The target was the GTPase-activating protein BEM2/IPL2 (BEM2) of Saccharomyces cerevisiae.

Target sequence: VPLEDVCERENTLIPTIVVKLLEEIELRGLDEVGLYRIPGSIGSINALKNAFDEEGATDNSFTLEDDRWFEVNAIAGCFKMYLRELPDSLFSHAMVNDFTDLAIKYKAHAMVNEEYKRMMNELLQKLPTCYYQTLKRIVFHLNKVHQHVVNNKMDASNLAIVFSMSFINQEDLANSMGSRLGAVQTILQDFIKNPNDYF

Starting antibody Fv, with heavy (HC) and light (LC) chains each numbered sequentially: VH: EVQLVQSGAEVKKPGATVKISCKVSGYTFTDYYIHWVQQAPGKGLEWMGWINPDSGDTYYNQKFKDKATITADKSTDTAYMELSSLRSEDTAVYFCARGYYEDWFDPWGQGTLVTVSS VL: DIQMTQSPSSVSASVGDRVTITCKASQDIRSYVAWYQQKPGKAPKLLIYAASTLQSGVPSRFSGSGSGTDFTLTISSLQPEDFATYYCQQYYSYTFGGGTKVEIK

A model of the two together, with the target as the first chain:
Amino acid sequence: VPLEDVCERENTLIPTIVVKLLEEIELRGLDEVGLYRIPGSIGSINALKNAFDEEGATDNSFTLEDDRWFEVNAIAGCFKMYLRELPDSLFSHAMVNDFTDLAIKYKAHAMVNEEYKRMMNELLQKLPTCYYQTLKRIVFHLNKVHQHVVNNKMDASNLAIVFSMSFINQEDLANSMGSRLGAVQTILQDFIKNPNDYF
Amino acid sequence: EVQLVQSGAEVKKPGATVKISCKVSGYTFTDYYIHWVQQAPGKGLEWMGWINPDSGDTYYNQKFKDKATITADKSTDTAYMELSSLRSEDTAVYFCARGYYEDWFDPWGQGTLVTVSS
Amino acid sequence: DIQMTQSPSSVSASVGDRVTITCKASQDIRSYVAWYQQKPGKAPKLLIYAASTLQSGVPSRFSGSGSGTDFTLTISSLQPEDFATYYCQQYYSYTFGGGTKVEIK
């Protein structure tokens, strides 16, 4: 289900599944060694995703305080899987080339950091509200994970790699694999390290 | 053109150590993981682990965690895998491959044959 | 651990034949499947990723299908250069099938 349809259906700026998953990880997972890097049980991930798809996102009584959801890495995996399977990625199909072209120029030393940040901010302001607010929530979350790097061993470089496949949809991967995936990594790493520069 | 070029074949005695190199070109080394894969003679492929060359972070197949040590040198765009306490069952071709997190491998290095015999 | 059971272990076929290779995962791995071709003495070469997406430069006679636990690689009209061993791979946690050797008669 597209992100905009979920937010419209729920009358929210951020999908409920995203909020519930991130809140639980922030509550009990920030010090988990290898958080987001170590794969959770795929059976548990599939079960959790199916529970949300059936009634979890719209049922206020749905909670992750259930013995079925004890594994933090499965909650983290469910979140990653949700993002990767969005029919339109968080940079949107309409704008993913604009984001990644900017980062490719920056990586090639064709612009200075101040200009890169200014132009990136202009692009972010063009995202639909639910894309922007969901992206902001995710970046703030990943910055918090990064702040716990002494315990969880997940620095911004690892987080950027782990999440980059979640920001390019399958169609765009087929058309531009290598160069655009690395560009998303550069964007995400900068967002994670410097969220106040963008959000 | 993206290329992964591995060091040449090695013949070692049991108990020895070998270090295989994997030099990359044609892309930014720190943008992708490097994976290592074992292929024993007449056998299939078995994944050994990966490294994030930017941070040096690694993740190993449990079977190989006490056998292999994967490292990277950002200044030379080269990944390494060291195999310790070699035994005859470690005789195999070892491949490096470029990949990403939860992703397929493309391209692969040409492979390095390590032969362990007394 | 996610096991990939590949069949058949070998097939002998004529040029022009349709060849089908299957791979079964021990757990639902969605579409996290790649297929590789390996010729003797060479490194594997990526053919298909995401279960059904053909890699750039790979001939269109190769196709992949499936999701969940059951996956198929098809060569619609076998060519002499297609003799090789073929491997499936799940890339959620990186295990390979046992391989299928395709011999051209």
């Amino acid at each position: 289900v597209p992100l905009e349809d979920v937010c419209e259906r729920e009358n929210t700026l951020i999908p409920t599944i995203v909020v519930k998953l991130l809140e639980e990880i922030e509550l009990r997972g920030l010090d988990e060694v290898g958080l987001y890097r170590i794969p959770g049980s795929i059976g548990s991930i599939n079960a959790l995703k199916n529970a949300f798809d059936e009634e979890g996102a719209t049922d206020n009584s749905f909670t992750l305080e259930d013995d079925r959801w004890f594994e933090v890495n499965a909650i983290a995996g469910c979140f990653k899987m949700y993002l990767r399977e969005l029919p339109d990625s968080l940079f949107s199909h309409a704008m993913v080339n604009d984001f990644t072209d900017l980062a490719i120029k920056y990586k090639a030393h064709a612009m200075v950091n101040e200009e890169y940040k200014r132009m990136m901010n202009e692009l972010l302001q063009k995202l639909p509200t639910c894309y922007y607010q969901t992206l902001k929530r995710i970046v703030f979350h990943l910055n918090k994970v990064h702040q716990h790097v002494v315990n969880n061993k997940m620095d911004a470089s690892n987080l950027a790699i782990v999440f980059s496949m979640s920001f390019i949809n399958q169609e765009d991967l087929a058309n531009s694999m290598g160069s655009r995936l690395g560009a998303v990594q550069t964007i995400l790493q900068d967002f994670i390290k410097n969220p106040n520069d963008y959000f | 053109e993206v290329q992964l070029v591995q060091s040449g074949a090695e013949v070692k005695k049991p108990g020895a150590t070998v270090k295989i190199s994997c030099k990359v070109s044609g892309y930014t080394f720190t943008d992708y993981y490097i994976h290592w894969v074992q292929q024993a003679p007449g056998k299939g492929l078995e994944w050994m682990g990966w490294i994030n060359p930017d941070s040096g972070d690694t993740y190993y197949n449990q079977k190989f965690k006490d056998k292999a040590t994967i490292t990277a040198d950002k200044s030379t765009d080269t990944a390494y895998m060291e195999l310790s306490s070699l035994r005859s069952e470690d005789t195999a071709v070892y491949f490096c491959a470029r990949g990403y997190y939860e992703d397929w491998f493309d391209p692969w290095g040409q492979g390095t044959l390590v032969t362990v015999s007394s | 651990d996610i096991q990939m059971t590949q069949s058949p272990s070998s097939v002998s076929a004529s040029v022009g034949d349709r060849v089908t290779i299957t791979c079964k995962a021990s757990q639902d791995i969605r579409s996290y499947v790649a297929w590789y071709q390996q010729k003797p003495g060479k490194a594997p070469k990526l053919l298909i990723y995401a279960a059904s997406t053909l890699q750039s430069g790979v001939p269109s006679r190769f196709s992949g299908s499936g999701s969940g636990t059951d996956f198929t690689l098809t060569i619609s009209s076998l060519q002499p250069e297609d003799f090789a061993t073929y491997y499936c791979q799940q890339y959620y946690s990186y295990t390979f099938g046992g391989g299928t050797k395709v011999e051209i008669k």

All structures and binding outcomes here came from prediction, and none was measured.

Round 1 tried LC Arg30→Tyr + LC Thr53→Ser. In CDR-L1, the arginine formed a salt bridge with target Glu85, hydrogen-bonded to Asn46 and lay against Met81. In CDR-L2, the threonine hydrogen-bonded to target Gln170. As long as both mutations were included, the binder was predicted to fall far short of the starting design, which remained the parent sequence. The variant could not be placed reliably on the target, so the loss of arginine's charge pairing was only a plausible explanation.

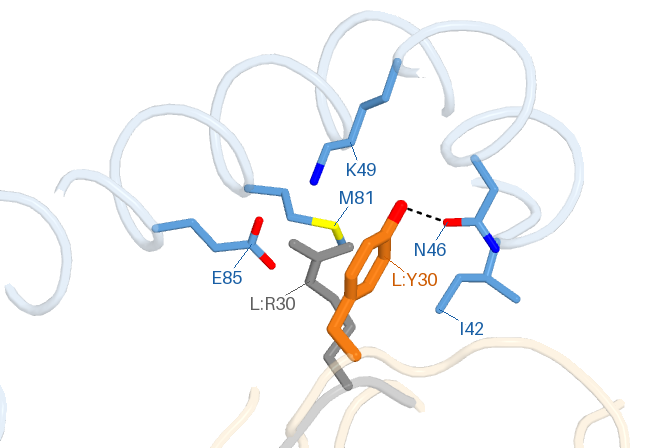
LC Arg30→Tyr beside target Asn46, Met81 and Glu85, with the old side chain gray, the new one orange and target residues blue. Dashes in these pictures mark polar contacts in a single prediction; the text goes by what most predictions agree on, which may be fewer bonds.

Round 2 tried HC Tyr101→Phe + LC Thr53→Ser. The CDR-H3 tyrosine rested against target Arg37 and Val162, hydrogen-bonding to Lys80 and the backbone of Tyr36 and Arg37, while the threonine bonded to target Gln170. Where these mutations were made, predicted affinity climbed, and the variant became the parent sequence. Phenylalanine contacted target Arg37, Lys80 and Val162 without hydrogen bonds, and serine made no lasting contact. The ring alone apparently sufficed here, but the contacts did not explain the gain, and neither mutation could be credited separately.

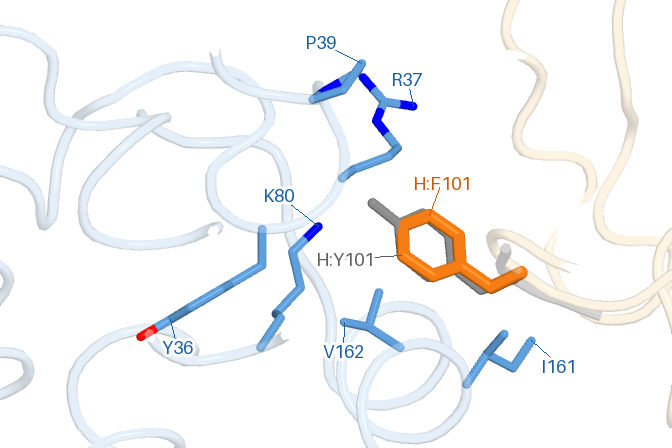
HC Tyr101→Phe among target Tyr36, Arg37, Lys80 and Val162.

Round 3 tested HC Phe101→Tyr + LC Ser93→Thr. The phenylalanine lay against target Arg37, Lys80 and Val162, whereas the CDR-L3 serine had no stable partner. Under this pair, computed affinity moved downward, and the parent sequence stayed. Tyrosine recovered its hydrogen bonds and threonine found no partner. Elsewhere, HC Trp50 lost target Arg37 and HC Asn52 lost target Asn158, suggesting a costly shift in CDR-H2.

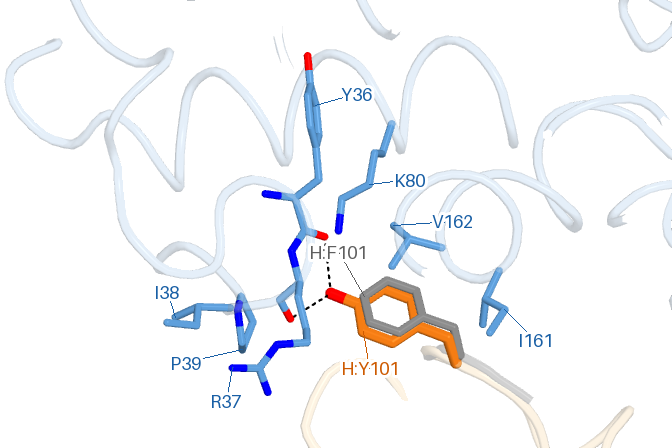
HC Phe101→Tyr with target Tyr36, Arg37 and Lys80.

Round 4 combined HC Thr30→Ile + HC Phe101→Tyr. The CDR-H1 threonine only grazed target Gln185, and the phenylalanine sat as before. With these mutations included, the binder was expected probably to underperform the parent sequence, which was kept. Isoleucine likewise just brushed target Gln185, tyrosine restored its bonds, and HC Ser55 gained a hydrogen bond to target Asn158. Nothing in these contacts explained the likely decline.

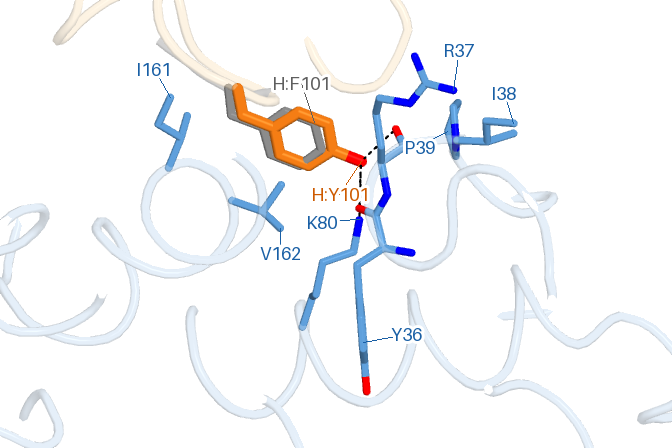
HC Phe101→Tyr near target Arg37, Lys80 and Val162.

Round 5 introduced HC Trp50→Phe + HC Phe101→Tyr. Both old rings leaned on target Arg37, the tryptophan from CDR-H2. Where this pair was introduced, modelled affinity slipped, and the variant was set aside. Tyrosine bonded as before, but HC Phe50 had no steady hold on the target. Tryptophan's broader ring may have been needed to reach the arginine.

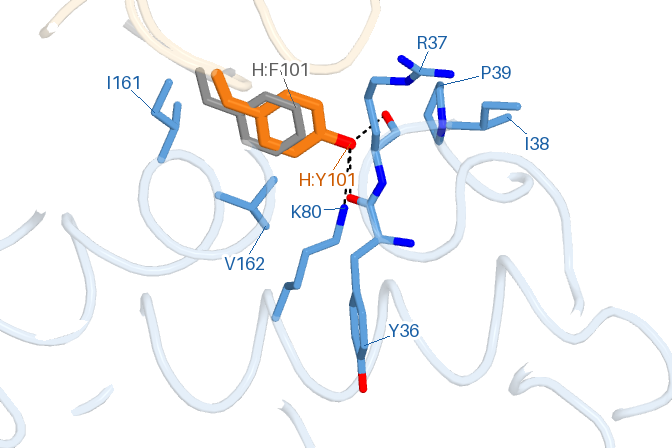
HC Phe101→Tyr alongside target Tyr36, Arg37 and Val162.

Round 6 changed neighbours in CDR-H3 with HC Tyr100→Leu + HC Phe101→Tyr. HC Tyr100 touched target Ile161, Ser164, Met165 and Leu181 and hydrogen-bonded to Gln185 and the Ile161 backbone; HC Phe101 still met target Arg37, Lys80 and Val162. Under these mutations, predicted affinity moved slightly upward, giving a new parent sequence.

Leucine nestled against target Ile161, Met165 and Leu181, and HC Tyr101 regained its hydrogen bonds. HC Ser55 also bonded to target Asn158, and the HC Thr58 backbone to target Arg37. A compact aliphatic side chain plausibly suited the nonpolar patch, although this round could not separate the mutations.

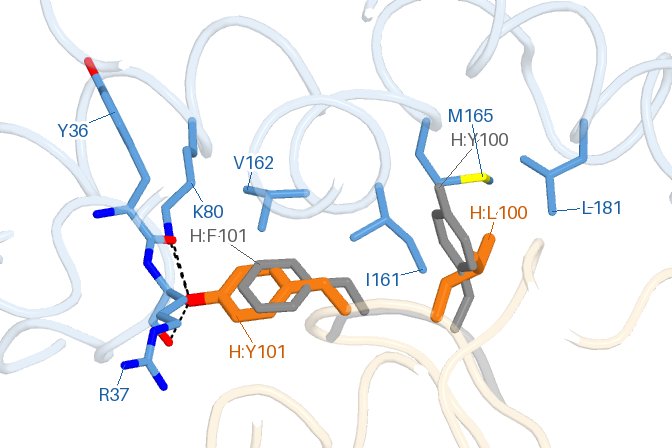
HC Tyr100→Leu + HC Phe101→Tyr with target Arg37, Lys80, Ile161, Met165 and Leu181.

Round 7 tried HC Tyr33→Trp + HC Leu100→Tyr. The CDR-H1 tyrosine touched target Ile161, part of the patch that the leucine covered. As long as both were included, the binder was predicted to trail the parent sequence, so neither was kept. Both new rings contacted target Ile161, while HC Asn52 and HC Ser55 lost their bonds to target Asn158. The added bulk may have displaced CDR-H2.

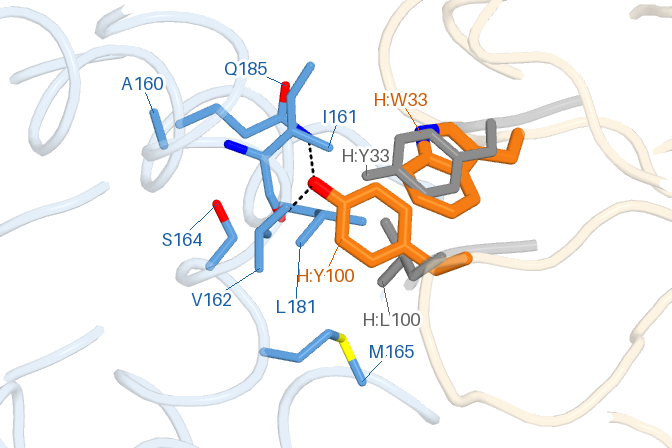
HC Tyr33→Trp + HC Leu100→Tyr around target Ile161, Met165 and Gln185.

Round 8 paired HC Leu100→Tyr + LC Asp28→Glu. The leucine occupied its nonpolar patch, and the CDR-L1 aspartate touched target Asn46, bonding to it through the binder's backbone. Where these mutations were made, computed affinity fell, and the parent sequence stood. Glutamate preserved those contacts, as a backbone bond would allow. Tyrosine added bonds to target Ile161, Ser164 and Gln185, but HC Asp31 lost its bond to target Gly182 and HC Ser55 its bond to target Asn158, perhaps outweighing the additions.

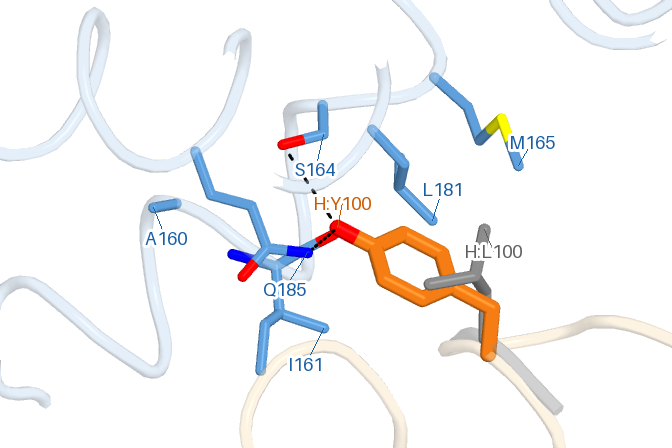
HC Leu100→Tyr beside target Ile161, Ser164 and Gln185.

Round 9 tested HC Asn52→Asp + HC Leu100→Tyr. The CDR-H2 asparagine hydrogen-bonded to target Asn158, and the leucine sat as before. Under this pair, modelled affinity moved downward, and both were dropped. Tyrosine again made its polar contacts, but aspartate only skimmed target Asn158 and Ile161, and HC Ser55 and HC Asp57 also lost their bonds to that asparagine. Replacing a hydrogen-bond donor with a charge in an already acidic loop may have unsettled the network.

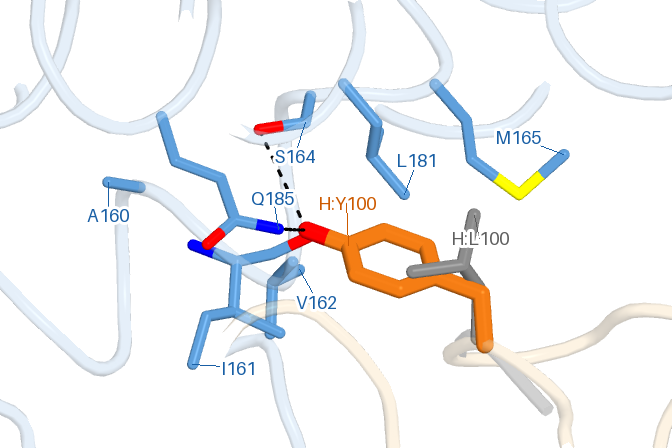
HC Leu100→Tyr with target Ser164, Met165, Leu181 and Gln185.

Round 10 made the single mutation HC Asp103→Asn, at a CDR-H3 residue that formed a salt bridge with target Arg84. As long as it was included, the binder was predicted to outbind the parent sequence, and so replaced it. Asparagine made only glancing contact with target Arg84, Met165 and Leu173. Stripping water from a carboxylate near nonpolar residues, and next to HC Glu102, may have cost more than the salt bridge returned.

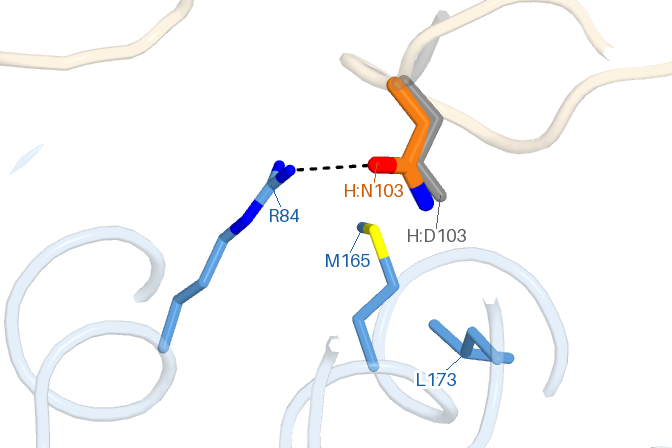
HC Asp103→Asn near target Arg84, Met165 and Leu173.

Round 11 combined HC Leu100→Tyr + HC Asn103→Asp + LC Ser93→Asp. The leucine now reached target Leu173 as well as its earlier patch, the asparagine brushed target Arg84, and the serine had no steady contact. Where these mutations were made, predicted affinity dropped steeply, leaving the parent sequence in place. Tyrosine bonded to the backbone of target Leu181 and Gly182, the salt bridge to target Arg84 returned, and LC Asp93 found no partner. The extra negative charge and a looser hold on target Asn158 may both have contributed.

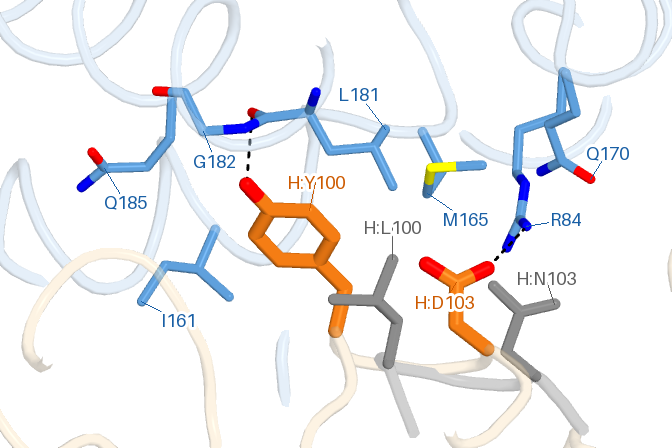
HC Leu100→Tyr + HC Asn103→Asp among target Arg84, Met165, Leu181 and Gly182.

Round 12 tried HC Asn52→Thr + HC Glu102→Asp + LC Arg30→Lys. The asparagine bonded to target Asn158, while the glutamate and arginine formed salt bridges with target Lys80 and Glu85, respectively. Under these mutations, computed affinity moved far downward, and none was kept. Threonine lost steady contact, aspartate retained only its backbone bond to target Arg84, and lysine merely lay against target Met81. The salt bridges vanished although the charges were conserved, suggesting that reach and shape mattered too.

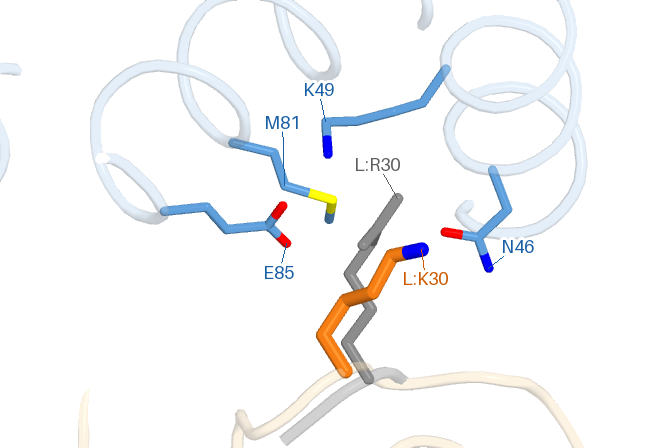
LC Arg30→Lys beside target Asn46, Lys49, Met81 and Glu85.

Round 13 altered CDR-H3 with HC Gly99→Ser + HC Leu100→Tyr + HC Asn103→Asp. The glycine had no stable contact, the leucine covered the nonpolar patch, and the asparagine skirted its edge. With all three included, the binder was expected to lag far behind the parent sequence, which stayed. No dependable binding arrangement emerged from which to read contacts. The loop may have needed glycine's backbone freedom, but that mutation was not tested alone.

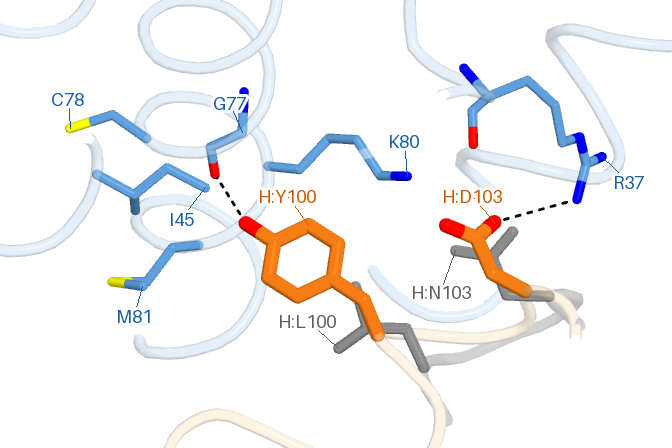
HC Leu100→Tyr + HC Asn103→Asp, with the old binder overlaid on the new pose, near target Arg37, Lys80 and Met81.

Round 14 isolated HC Leu100→Tyr, replacing the side chain that touched target Ile161, Met165, Leu173 and Leu181. Where this mutation was made, modelled affinity slipped slightly, and leucine was retained. Tyrosine bonded to target Ser164, Gln185 and the Ile161 backbone but lost Leu173. Nonpolar fit thus seemed worth a little more than those bonds, and the small difference suggested that accompanying mutations had contributed to the larger declines.

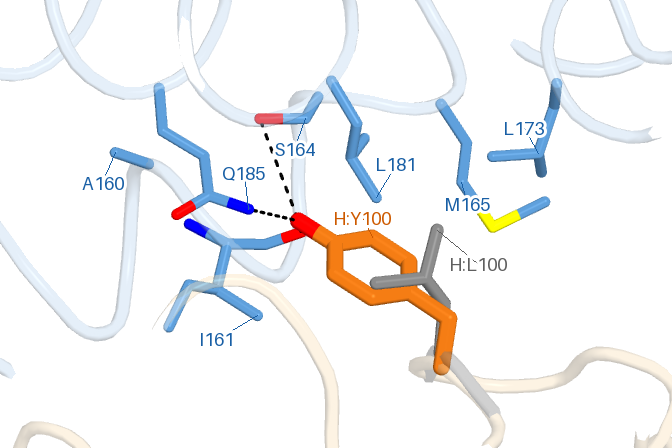
HC Leu100→Tyr among target Ile161, Met165, Leu173 and Leu181.

Round 15 tested HC Leu100→Tyr + HC Asn103→Asp + LC Ser93→Glu. The leucine held its patch, the asparagine grazed target Arg84, and the serine lacked a partner. Under this set, predicted affinity moved sharply downward, and the parent sequence was unchanged. Tyrosine bonded as in round 14, aspartate paired with target Arg84, and glutamate made no lasting contact, while LC Tyr49 lost target Gln170. As in round 11, the added acidic residues were a likely burden.

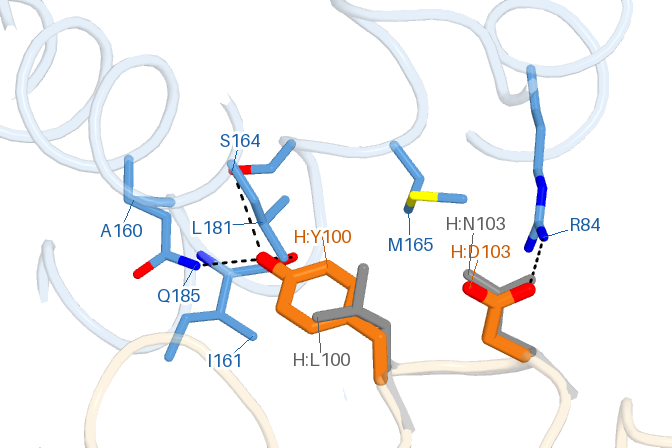
HC Leu100→Tyr + HC Asn103→Asp with target Arg84, Ile161, Ser164 and Gln185.

The best design came from round 10. It carried HC Tyr100→Leu + HC Asp103→Asn + LC Thr53→Ser and was predicted to bind far better than the start.

Final sequence: VH: EVQLVQSGAEVKKPGATVKISCKVSGYTFTDYYIHWVQQAPGKGLEWMGWINPDSGDTYYNQKFKDKATITADKSTDTAYMELSSLRSEDTAVYFCARGLYENWFDPWGQGTLVTVSS VL: DIQMTQSPSSVSASVGDRVTITCKASQDIRSYVAWYQQKPGKAPKLLIYAASSLQSGVPSRFSGSGSGTDFTLTISSLQPEDFATYYCQQYYSYTFGGGTKVEIK

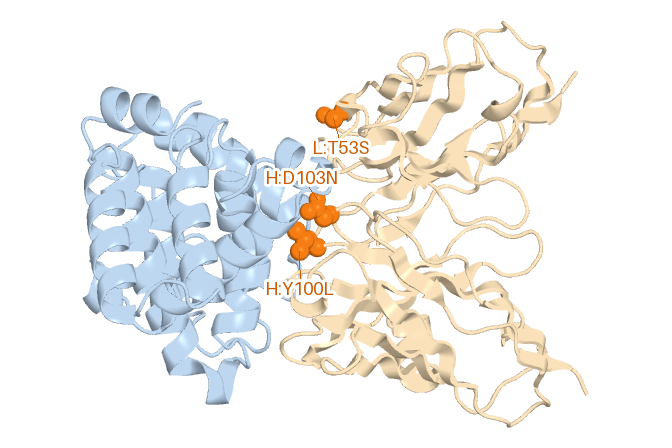
The whole final complex, with the target pale blue, the binder pale orange and side chains that differ from the start as orange spheres.

For this target, the predictions favored a CDR-H3 with leucine, narrowly over tyrosine, at HC 100 against target Ile161, Met165, Leu173 and Leu181, and neutral asparagine at HC 103. An aromatic ring at HC 101 covered target Arg37 and Val162, with the choice between tyrosine and phenylalanine unresolved. The favored designs also kept long charged side chains, HC Glu102 for target Lys80 and LC Arg30 for target Glu85, along with the large ring of HC Trp50 on target Arg37 and the amide of HC Asn52 at target Asn158. LC Ile29 and LC Tyr92 covered target Ile42 but were never varied.

On evidence from combined mutations only, the predictions disfavored shortening the salt-bridging residues, adding bulk at HC 33 or HC 99, and placing acids at HC 52 or LC 93. Single mutations at HC 100 and HC 103 gave the clearest lesson: near the target's nonpolar patch, the predictions favored nonpolar fit and neutrality over extra hydrogen bonds or a salt bridge.